The target is the bacterial transcriptional regulator MraZ.

Target sequence: MFIGTYYHSLDEKHRVAIPKSFRTELTPGSVITYGLDGCLFLFPSDSWNRLVEKLQTLPLTSKPARDFLRLLTYHASLVDADQLGRTLLPANLLELAHLTKEIVFAGALSRVEIWDKTRYHTYVESLSSQAGELEEALSELGI

Starting binder sequence: SRAYNERNKKELYRPMFFYLMTDDMDEVERQMSAFYDKLKDSKNKLAQEYAALLKELIDKIRRAQ

A model of the two together, with the target as the first chain:
């Protein structure tokens, strides 16, 4: 189970340290690929294997199904941490999530999310605004 | 057309990720059915292709239950 947020920097060779708290649960065969909302998803090996099984059930005669499978598989990168716990983020992944120097690793229970720091804080601020809107709506209803 | 296609891809991707990452097939069916209902009467060819995929997956989920 992944929880918490960790701030790391991308080096000049486009490597980033994986948080130590997450490394013990990221087994060999863990994968980084396209994620929702402008981030990358990092799946541990078992979760990735289950996703692959479900991807293989999609109808090959459907172009949208093929495009979705290609989105996830073409951009998939195996996590191969070096002696210092750093993994390479290929250029296509950097482009997908608009990653710059400062990176956020956020635990999302069954997966890790990798964000550009600026985009992460913009997203988090938008969640606080949505919570305030909900609280106001509930107050207007007398709850 | 290109802006329409990009918006539809993002909306399809959410239910597809939900399908991949959860075992709650009743909720998956509800989410896919809601998106299907948005697309089923569209005259746009890409929307029709997405609707056909969603219907096939919805039917597959129903048969598995």
């Amino acid at each position: 189970m992944f929880i918490g947020t960790y701030y790391h920097s991308l080096d000049e060779k486009h490597r980033v340290a994986i948080p130590k708290s997450f490394r013990t649960e990221l087994t060999p065969g863990s994968v980084i690929t396209y994620g929702l909302d402008g981030c990358l998803f990092l799946f541990p090996s078992d979760s990735w294997n289950r996703l692959v099984e479900k991807l293989q059930t999609l109808p090959l005669t459907s172009k949208p199904a093929r495009d979705f499978l290609r989105l996830l598989t073409y951009h998939a990168s195996l996590v191969d941490a070096d002696q210092l716990g750093r993994t390479l983020l290929p250029a296509n992944l950097l482009e997908l999530a608009h990653l710059t120097k400062e990176i956020v690793f956020a635990g999302a229970l069954s997966r890790v999310e990798i964000w550009d720091k600026t985009r992460y804080h913009t997203y988090v601020e938008s969640l606080s605004s949505q919570a305030g809107e909900l609280e106001e709506a509930l107050s207007e209803l007398g709850i | 057309s290109r802006a329409y296609n990009e918006r539809n891809k993002k909306e399809l991707y959410r239910p597809m990720f939900f399908y991949l990452m959860t075992d709650d097939m009743d909720e998956v069916e509800r989410q896919m059915s809601a998106f299907y209902d948005k697309l089923k009467d569209s005259k746009n060819k890409l929307a029709q292709e997405y609707a056909a995929l969603l219907k096939e997956l919805i039917d597959k989920i129903r048969r598995a239950q």

All structures and binding outcomes here are computed predictions, with no experimental measurements behind them.

## Step 1: F17L/M25W

Q: Binder F17 nestles among target Y34, L36, F41, F68 and L72, while binder M25 only grazes target K54. What does F17L/M25W do?

A: Predicted affinity decreases sharply, and the starting design remains the parent, the best design so far. No reliable complex emerges. Leucine may underfill the hydrophobic pocket around F17, though M25W could also contribute.

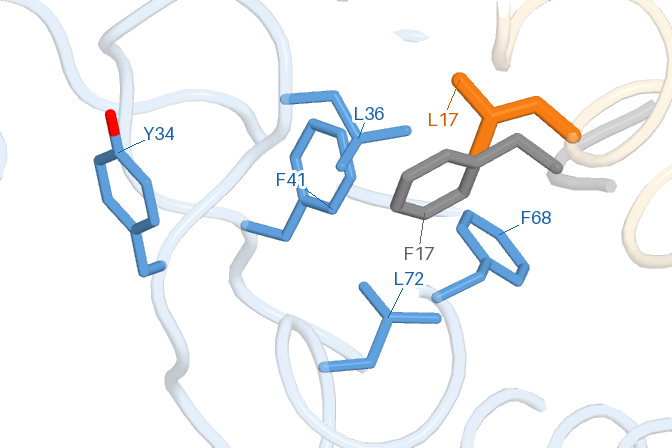
F17L is shown with the old side chain in gray, the new one in orange, and target Y34, L36, F41, F68 and L72 in blue. Each close-up shows one of several predicted models, with close polar atoms joined by dashes; only those that persist from model to model count as bonds in the text.

## Step 2: Y19N/L53N

Q: Binder Y19 hydrogen-bonds to target T57 and, through its backbone, to K54. Binder L53 rests against target P59, P64 and A65. How does Y19N/L53N fare?

A: It is predicted to impair binding severely, so the parent stays. The binder cannot be placed with confidence. Small, polar asparagines probably replace neither the tyrosine's reach nor the leucine's nonpolar surface.

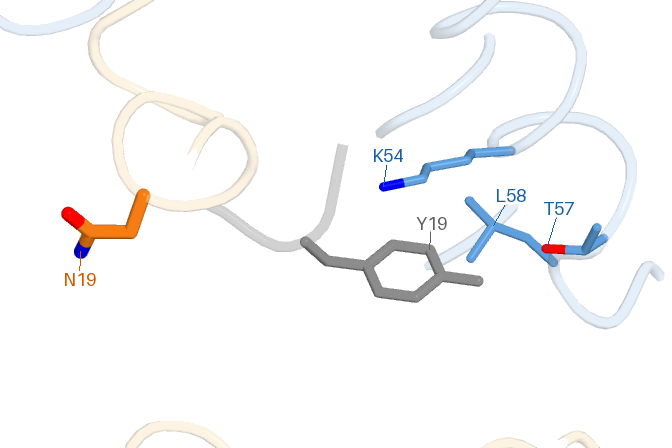
Y19N is overlaid on the parent's pose beside target K54, T57 and L58.

## Step 3: L57F/K60I

Q: In binder helix 3, L57 touches target L58, and K60 hydrogen-bonds to the backbone of target T57. What follows from L57F/K60I?

A: Predicted affinity decreases, and the pair is dropped. The binder shifts, with F57 meeting target P64 and I60 meeting target P59. Binder E56 gains a hydrogen bond to target S62, but those to T57 disappear, and binder E11 approaches the like-charged target D37. These costs may outweigh the new contacts.

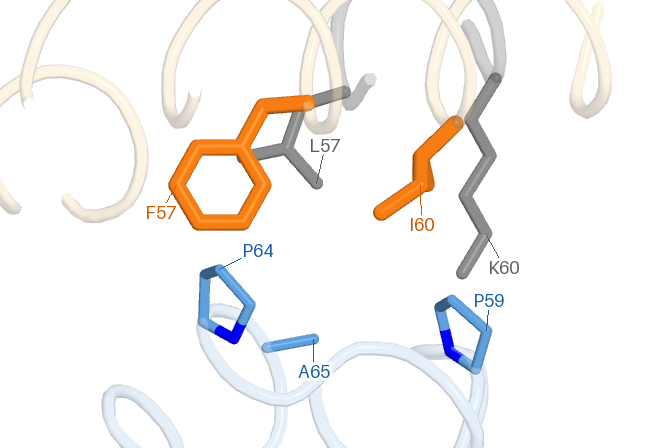
L57F/K60I appears near target P59, P64 and A65, with the parent superimposed on the new pose.

## Step 4: F35L/K60R

Q: Binder F35, in helix 2, has no lasting target contact, whereas K60 bonds to the backbone of target T57. Does F35L/K60R matter?

A: Predicted affinity is essentially unchanged, and the parent is kept. Arginine preserves the backbone bond, plausibly because it too is a long hydrogen-bond donor. Several polar contacts elsewhere vanish, including the salt bridge from binder D23 to target K54, without evident net cost.

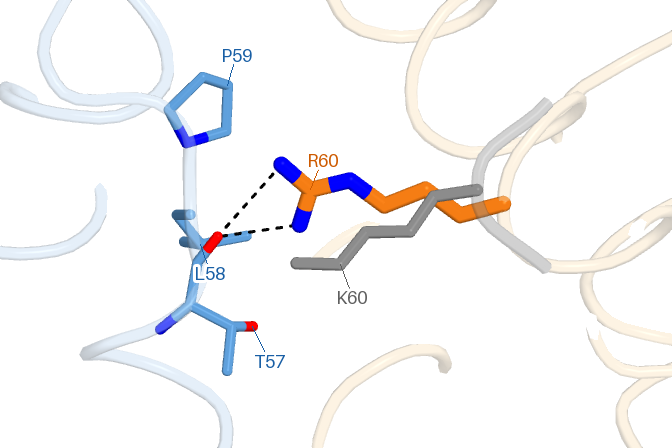
K60R is shown beside target T57, L58 and P59.

## Step 5: Y19T/L53V

Q: Binder Y19 bonds to target K54 and T57, and binder L53 covers target P59, P64 and A65. What happens with Y19T/L53V?

A: A large decrease in predicted affinity leaves the parent in place. No dependable binding mode is found. Both replacements are shorter and beta-branched, so they may lose reach while also destabilizing their helices.

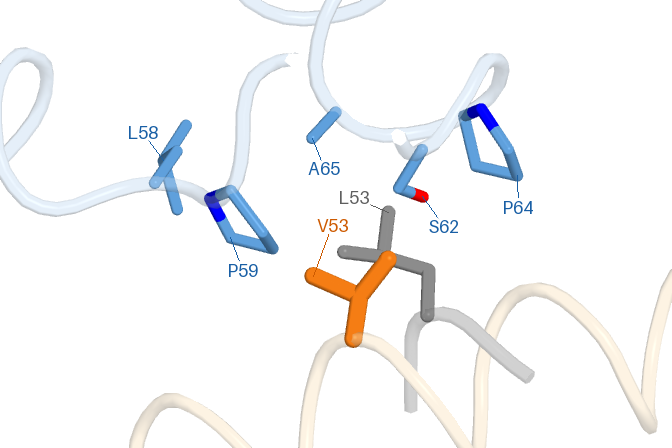
L53V faces target L58, P59, S62, P64 and A65.

## Step 6: L20W/Y50Q

Q: Binder L20 sits among target L51, K54, L55 and F68, and binder Y50 leans on target P64. What is the effect of L20W/Y50Q?

A: The pair is predicted to impair binding and is set aside. W20 reaches further, to target F43, W48 and L72, and hydrogen-bonds to the backbone of L51, while binder Q50 still touches P64. The contacts do not explain the decline.

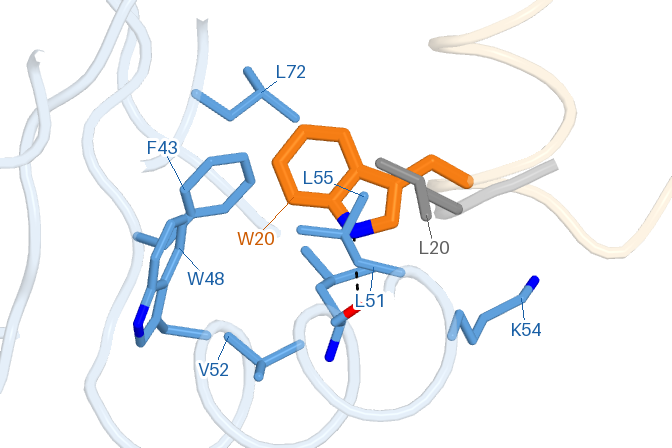
L20W is surrounded by target F43, W48, L51, V52, K54, L55 and L72.

## Step 7: L20A/E49F

Q: Binder L20 contacts target L51, K54, L55 and F68, while binder E49 lies against target P64. Where does L20A/E49F lead?

A: Predicted affinity decreases steeply, so neither mutation is kept. The modelled complex is too uncertain to interpret. Alanine would likely leave a hydrophobic gap at position 20, although the effect of E49F cannot be separated out.

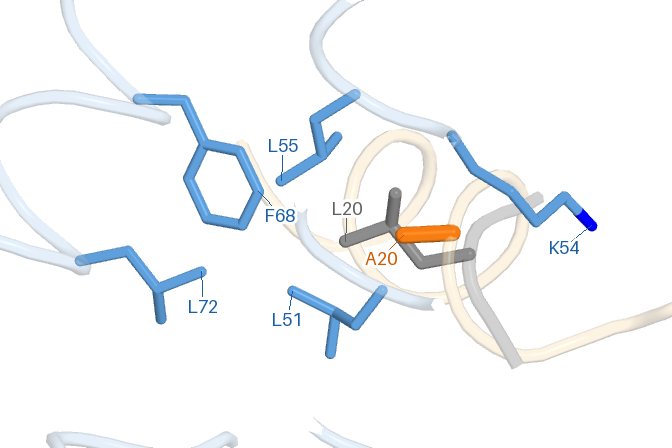
L20A is shown among target L51, K54, L55, F68 and L72.

## Step 8: Y19R/D23L

Q: Binder Y19 bonds to target K54 and T57, and D23, in the following binder loop, forms a salt bridge with K54. How does Y19R/D23L compare with the parent?

A: It is predicted to impair binding greatly, and the parent stands. No convincing pose results. Adding a positive charge and removing a negative one near target K54 may create repulsion.

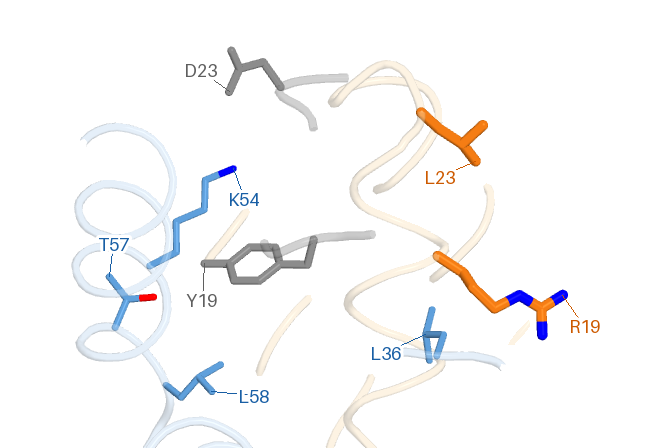
Y19R/D23L is mapped onto the parent's pose with target L36, K54, T57 and L58.

## Step 9: L12R/K60I

Q: Binder L12, in helix 1, makes no persistent target contact, and K60 bonds to the backbone of target T57. What comes of L12R/K60I?

A: Predicted affinity decreases markedly, and the variant is discarded. Its placement on the target is unresolved. An isoleucine side chain cannot donate the bond to T57, and arginine at 12 might disturb the binder's own fold.

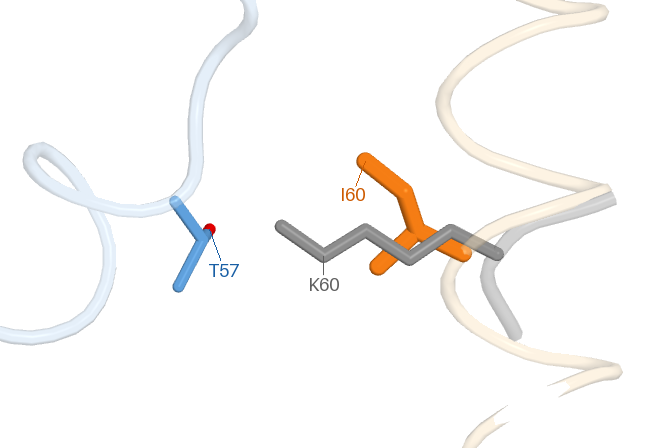
K60I is shown next to target T57.

## Step 10: M16E/L53D

Q: Binder M16 touches target L58 and F68, and binder L53 touches target P59, P64 and A65. What does M16E/L53D change?

A: The prediction is for severely impaired binding, so the parent continues. No trustworthy interface is modelled. Both mutations bring carboxylates to nonpolar surfaces, where shedding their water is probably costly.

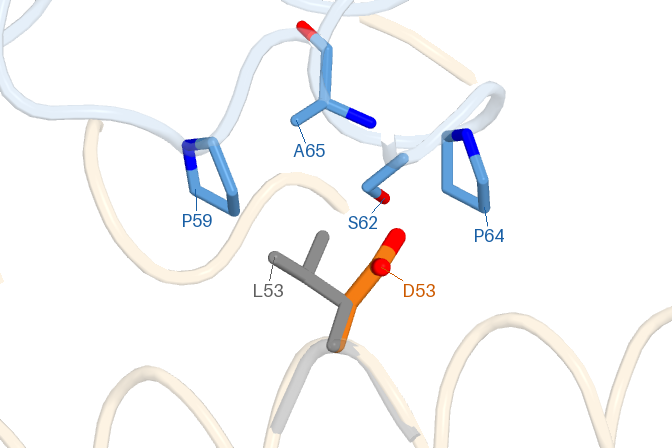
L53D is overlaid on the parent's pose near target P59, S62, P64 and A65.

## Step 11: L20K/L57R

Q: Binder L20 lies among target L51, K54, L55 and F68, while binder L57 meets target L58. How does L20K/L57R perform?

A: Predicted affinity decreases greatly, and both leucines are retained. The variant has no well-defined position on the target. Positive charges likely suit these hydrophobic sites poorly, especially with target K54 nearby.

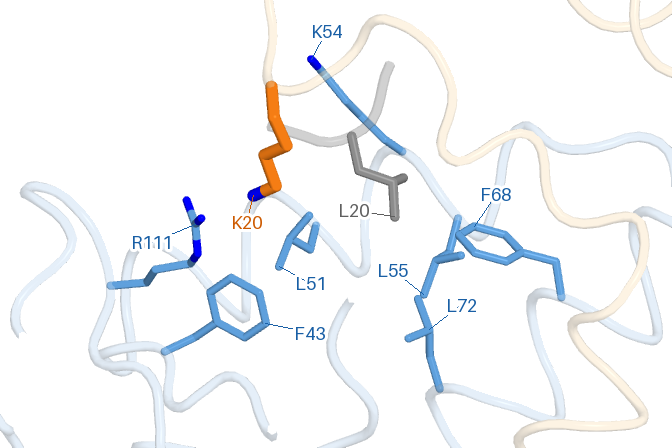
L20K is placed in the parent's pose amid target F43, L51, K54, L55, F68, L72 and R111.

## Step 12: F17L/K60R

Q: Binder F17 occupies the pocket of target Y34, L36, F41, F68 and L72, and binder K60 bonds to target T57. What results from F17L/K60R?

A: This pair is predicted to impair binding and is not adopted. The binder shifts, and L17 keeps target L36, F41 and F68 but loses Y34 and L72. R60 retains its bond and was tolerated in step 4, so the smaller side chain at 17 is the likelier cause.

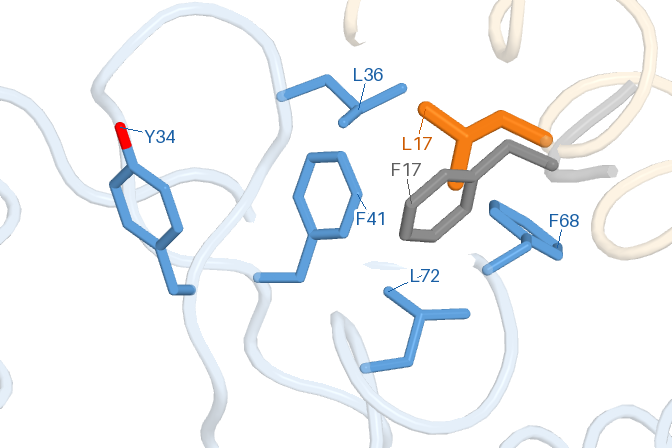
F17L is shown against target Y34, L36, F41, F68 and L72.

## Step 13: M16L/T22S

Q: Binder M16 contacts target L58 and F68, and the backbone of binder loop residue T22 hydrogen-bonds to target K54. What does M16L/T22S bring?

A: Predicted affinity increases, making this variant the new parent. L16 touches only F68, S22 keeps the backbone bond, and binder D23 loses its salt bridge. The contacts offer no clear explanation. Leucine's lower flexibility might help, but neither mutation is tested alone.

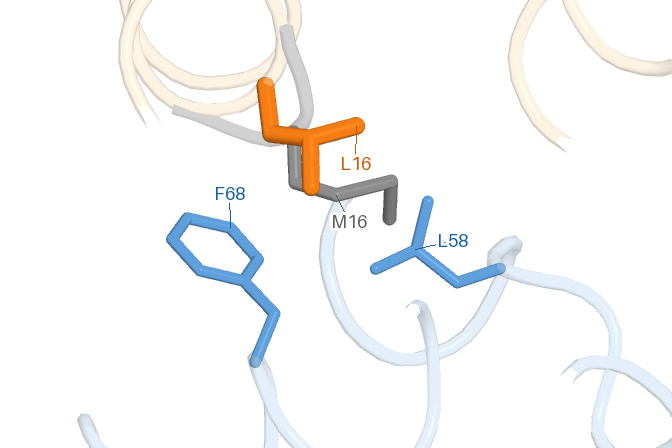
M16L is shown with target L58 and F68.

## Step 14: P15L/L39I

Q: Binder P15, in helix 1, has no stable target contact, while L39, in helix 2, touches target I143 in the current parent. How does P15L/L39I fare?

A: It is predicted to improve binding greatly, and both mutations join the parent. Neither new residue contacts the target steadily, and binder R14 loses its salt bridge to target D37. Replacing proline may stabilize the helix carrying F17 and L20, though L39I could share the credit.

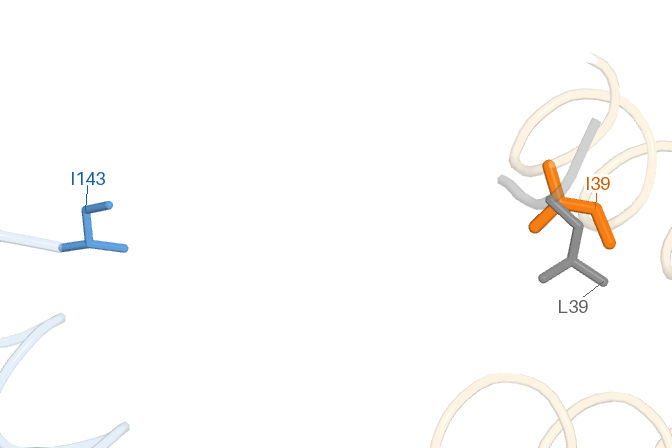
L39I is shown with target I143.

## Step 15: Y19Q/E49R

Q: Binder Y19 now touches target L58 as well as bonding to K54 and T57, and binder E49 rests on target P64. What happens with Y19Q/E49R?

A: Predicted affinity decreases, so the step 14 parent stays. Q19 keeps only the backbone bond to K54, while R49 still meets P64. Losing the tyrosine's ring and hydroxyl is a plausible cause, but the charge reversal at 49 may also matter.

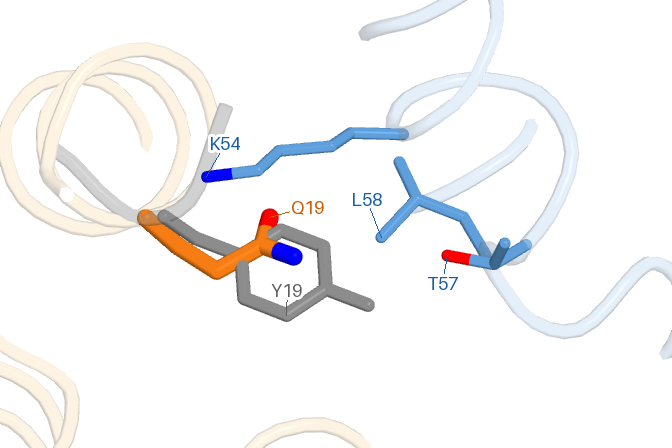
Y19Q appears beside target K54, T57 and L58.

## Step 16: R14W/L20V

Q: Binder R14 lies against target L36, and binder L20 against target L51, K54, L55 and F68. What is the effect of R14W/L20V?

A: Predicted affinity holds about level, and the parent is retained. W14 touches target L36 and D37 and hydrogen-bonds to the latter, while V20 keeps the leucine's partners. Valine may be an adequate hydrophobic substitute, or the two mutations may offset each other.

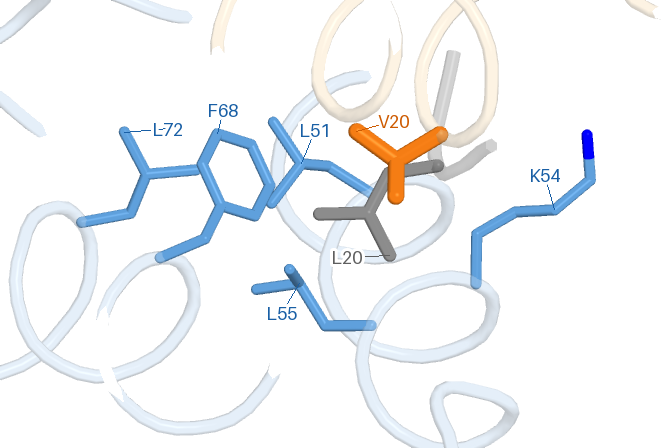
L20V sits among target L51, K54, L55, F68 and L72.

## What the predictions favor

The best design overall comes from step 14 and carries P15L/M16L/T22S/L39I. Its predicted affinity is far above that of the start, and its interface is modelled with confidence.

Final binder sequence: SRAYNERNKKELYRLLFFYLMSDDMDEVERQMSAFYDKIKDSKNKLAQEYAALLKELIDKIRRAQ

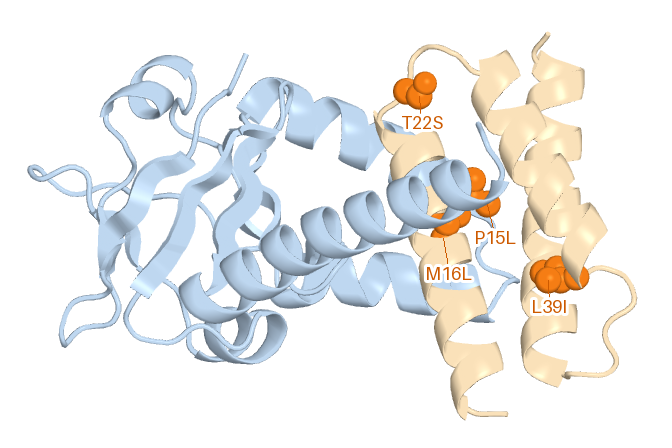
The final complex shows the target in pale blue, the binder in pale orange and the side chains of P15L/M16L/T22S/L39I as orange spheres.

The predictions favor a hydrophobic face on binder helix 1, with no proline at 15. Phenylalanine at 17 fills the pocket of target Y34, L36, F41, F68 and L72, while a medium-sized aliphatic residue at 20 meets target L51, L55 and F68. Binder Y13, L16 and M21 extend this face, and tyrosine at 19 both touches target L58 and hydrogen-bonds to T57.

On binder helix 3, they favor leucines at 53 and 57 against the target stretch from L58 to A65, and a long donor, lysine or arginine, at 60 for the backbone of target T57. The salt bridges from binder R14 and D23 appear dispensable.

Because mutations come in pairs, the cautions are inferences. The predictions disfavor charges at binder positions 16, 20, 53 and 57, smaller side chains at 17 and 53, alanine or tryptophan at 20, isoleucine at 60, and loss of the tyrosine at 19.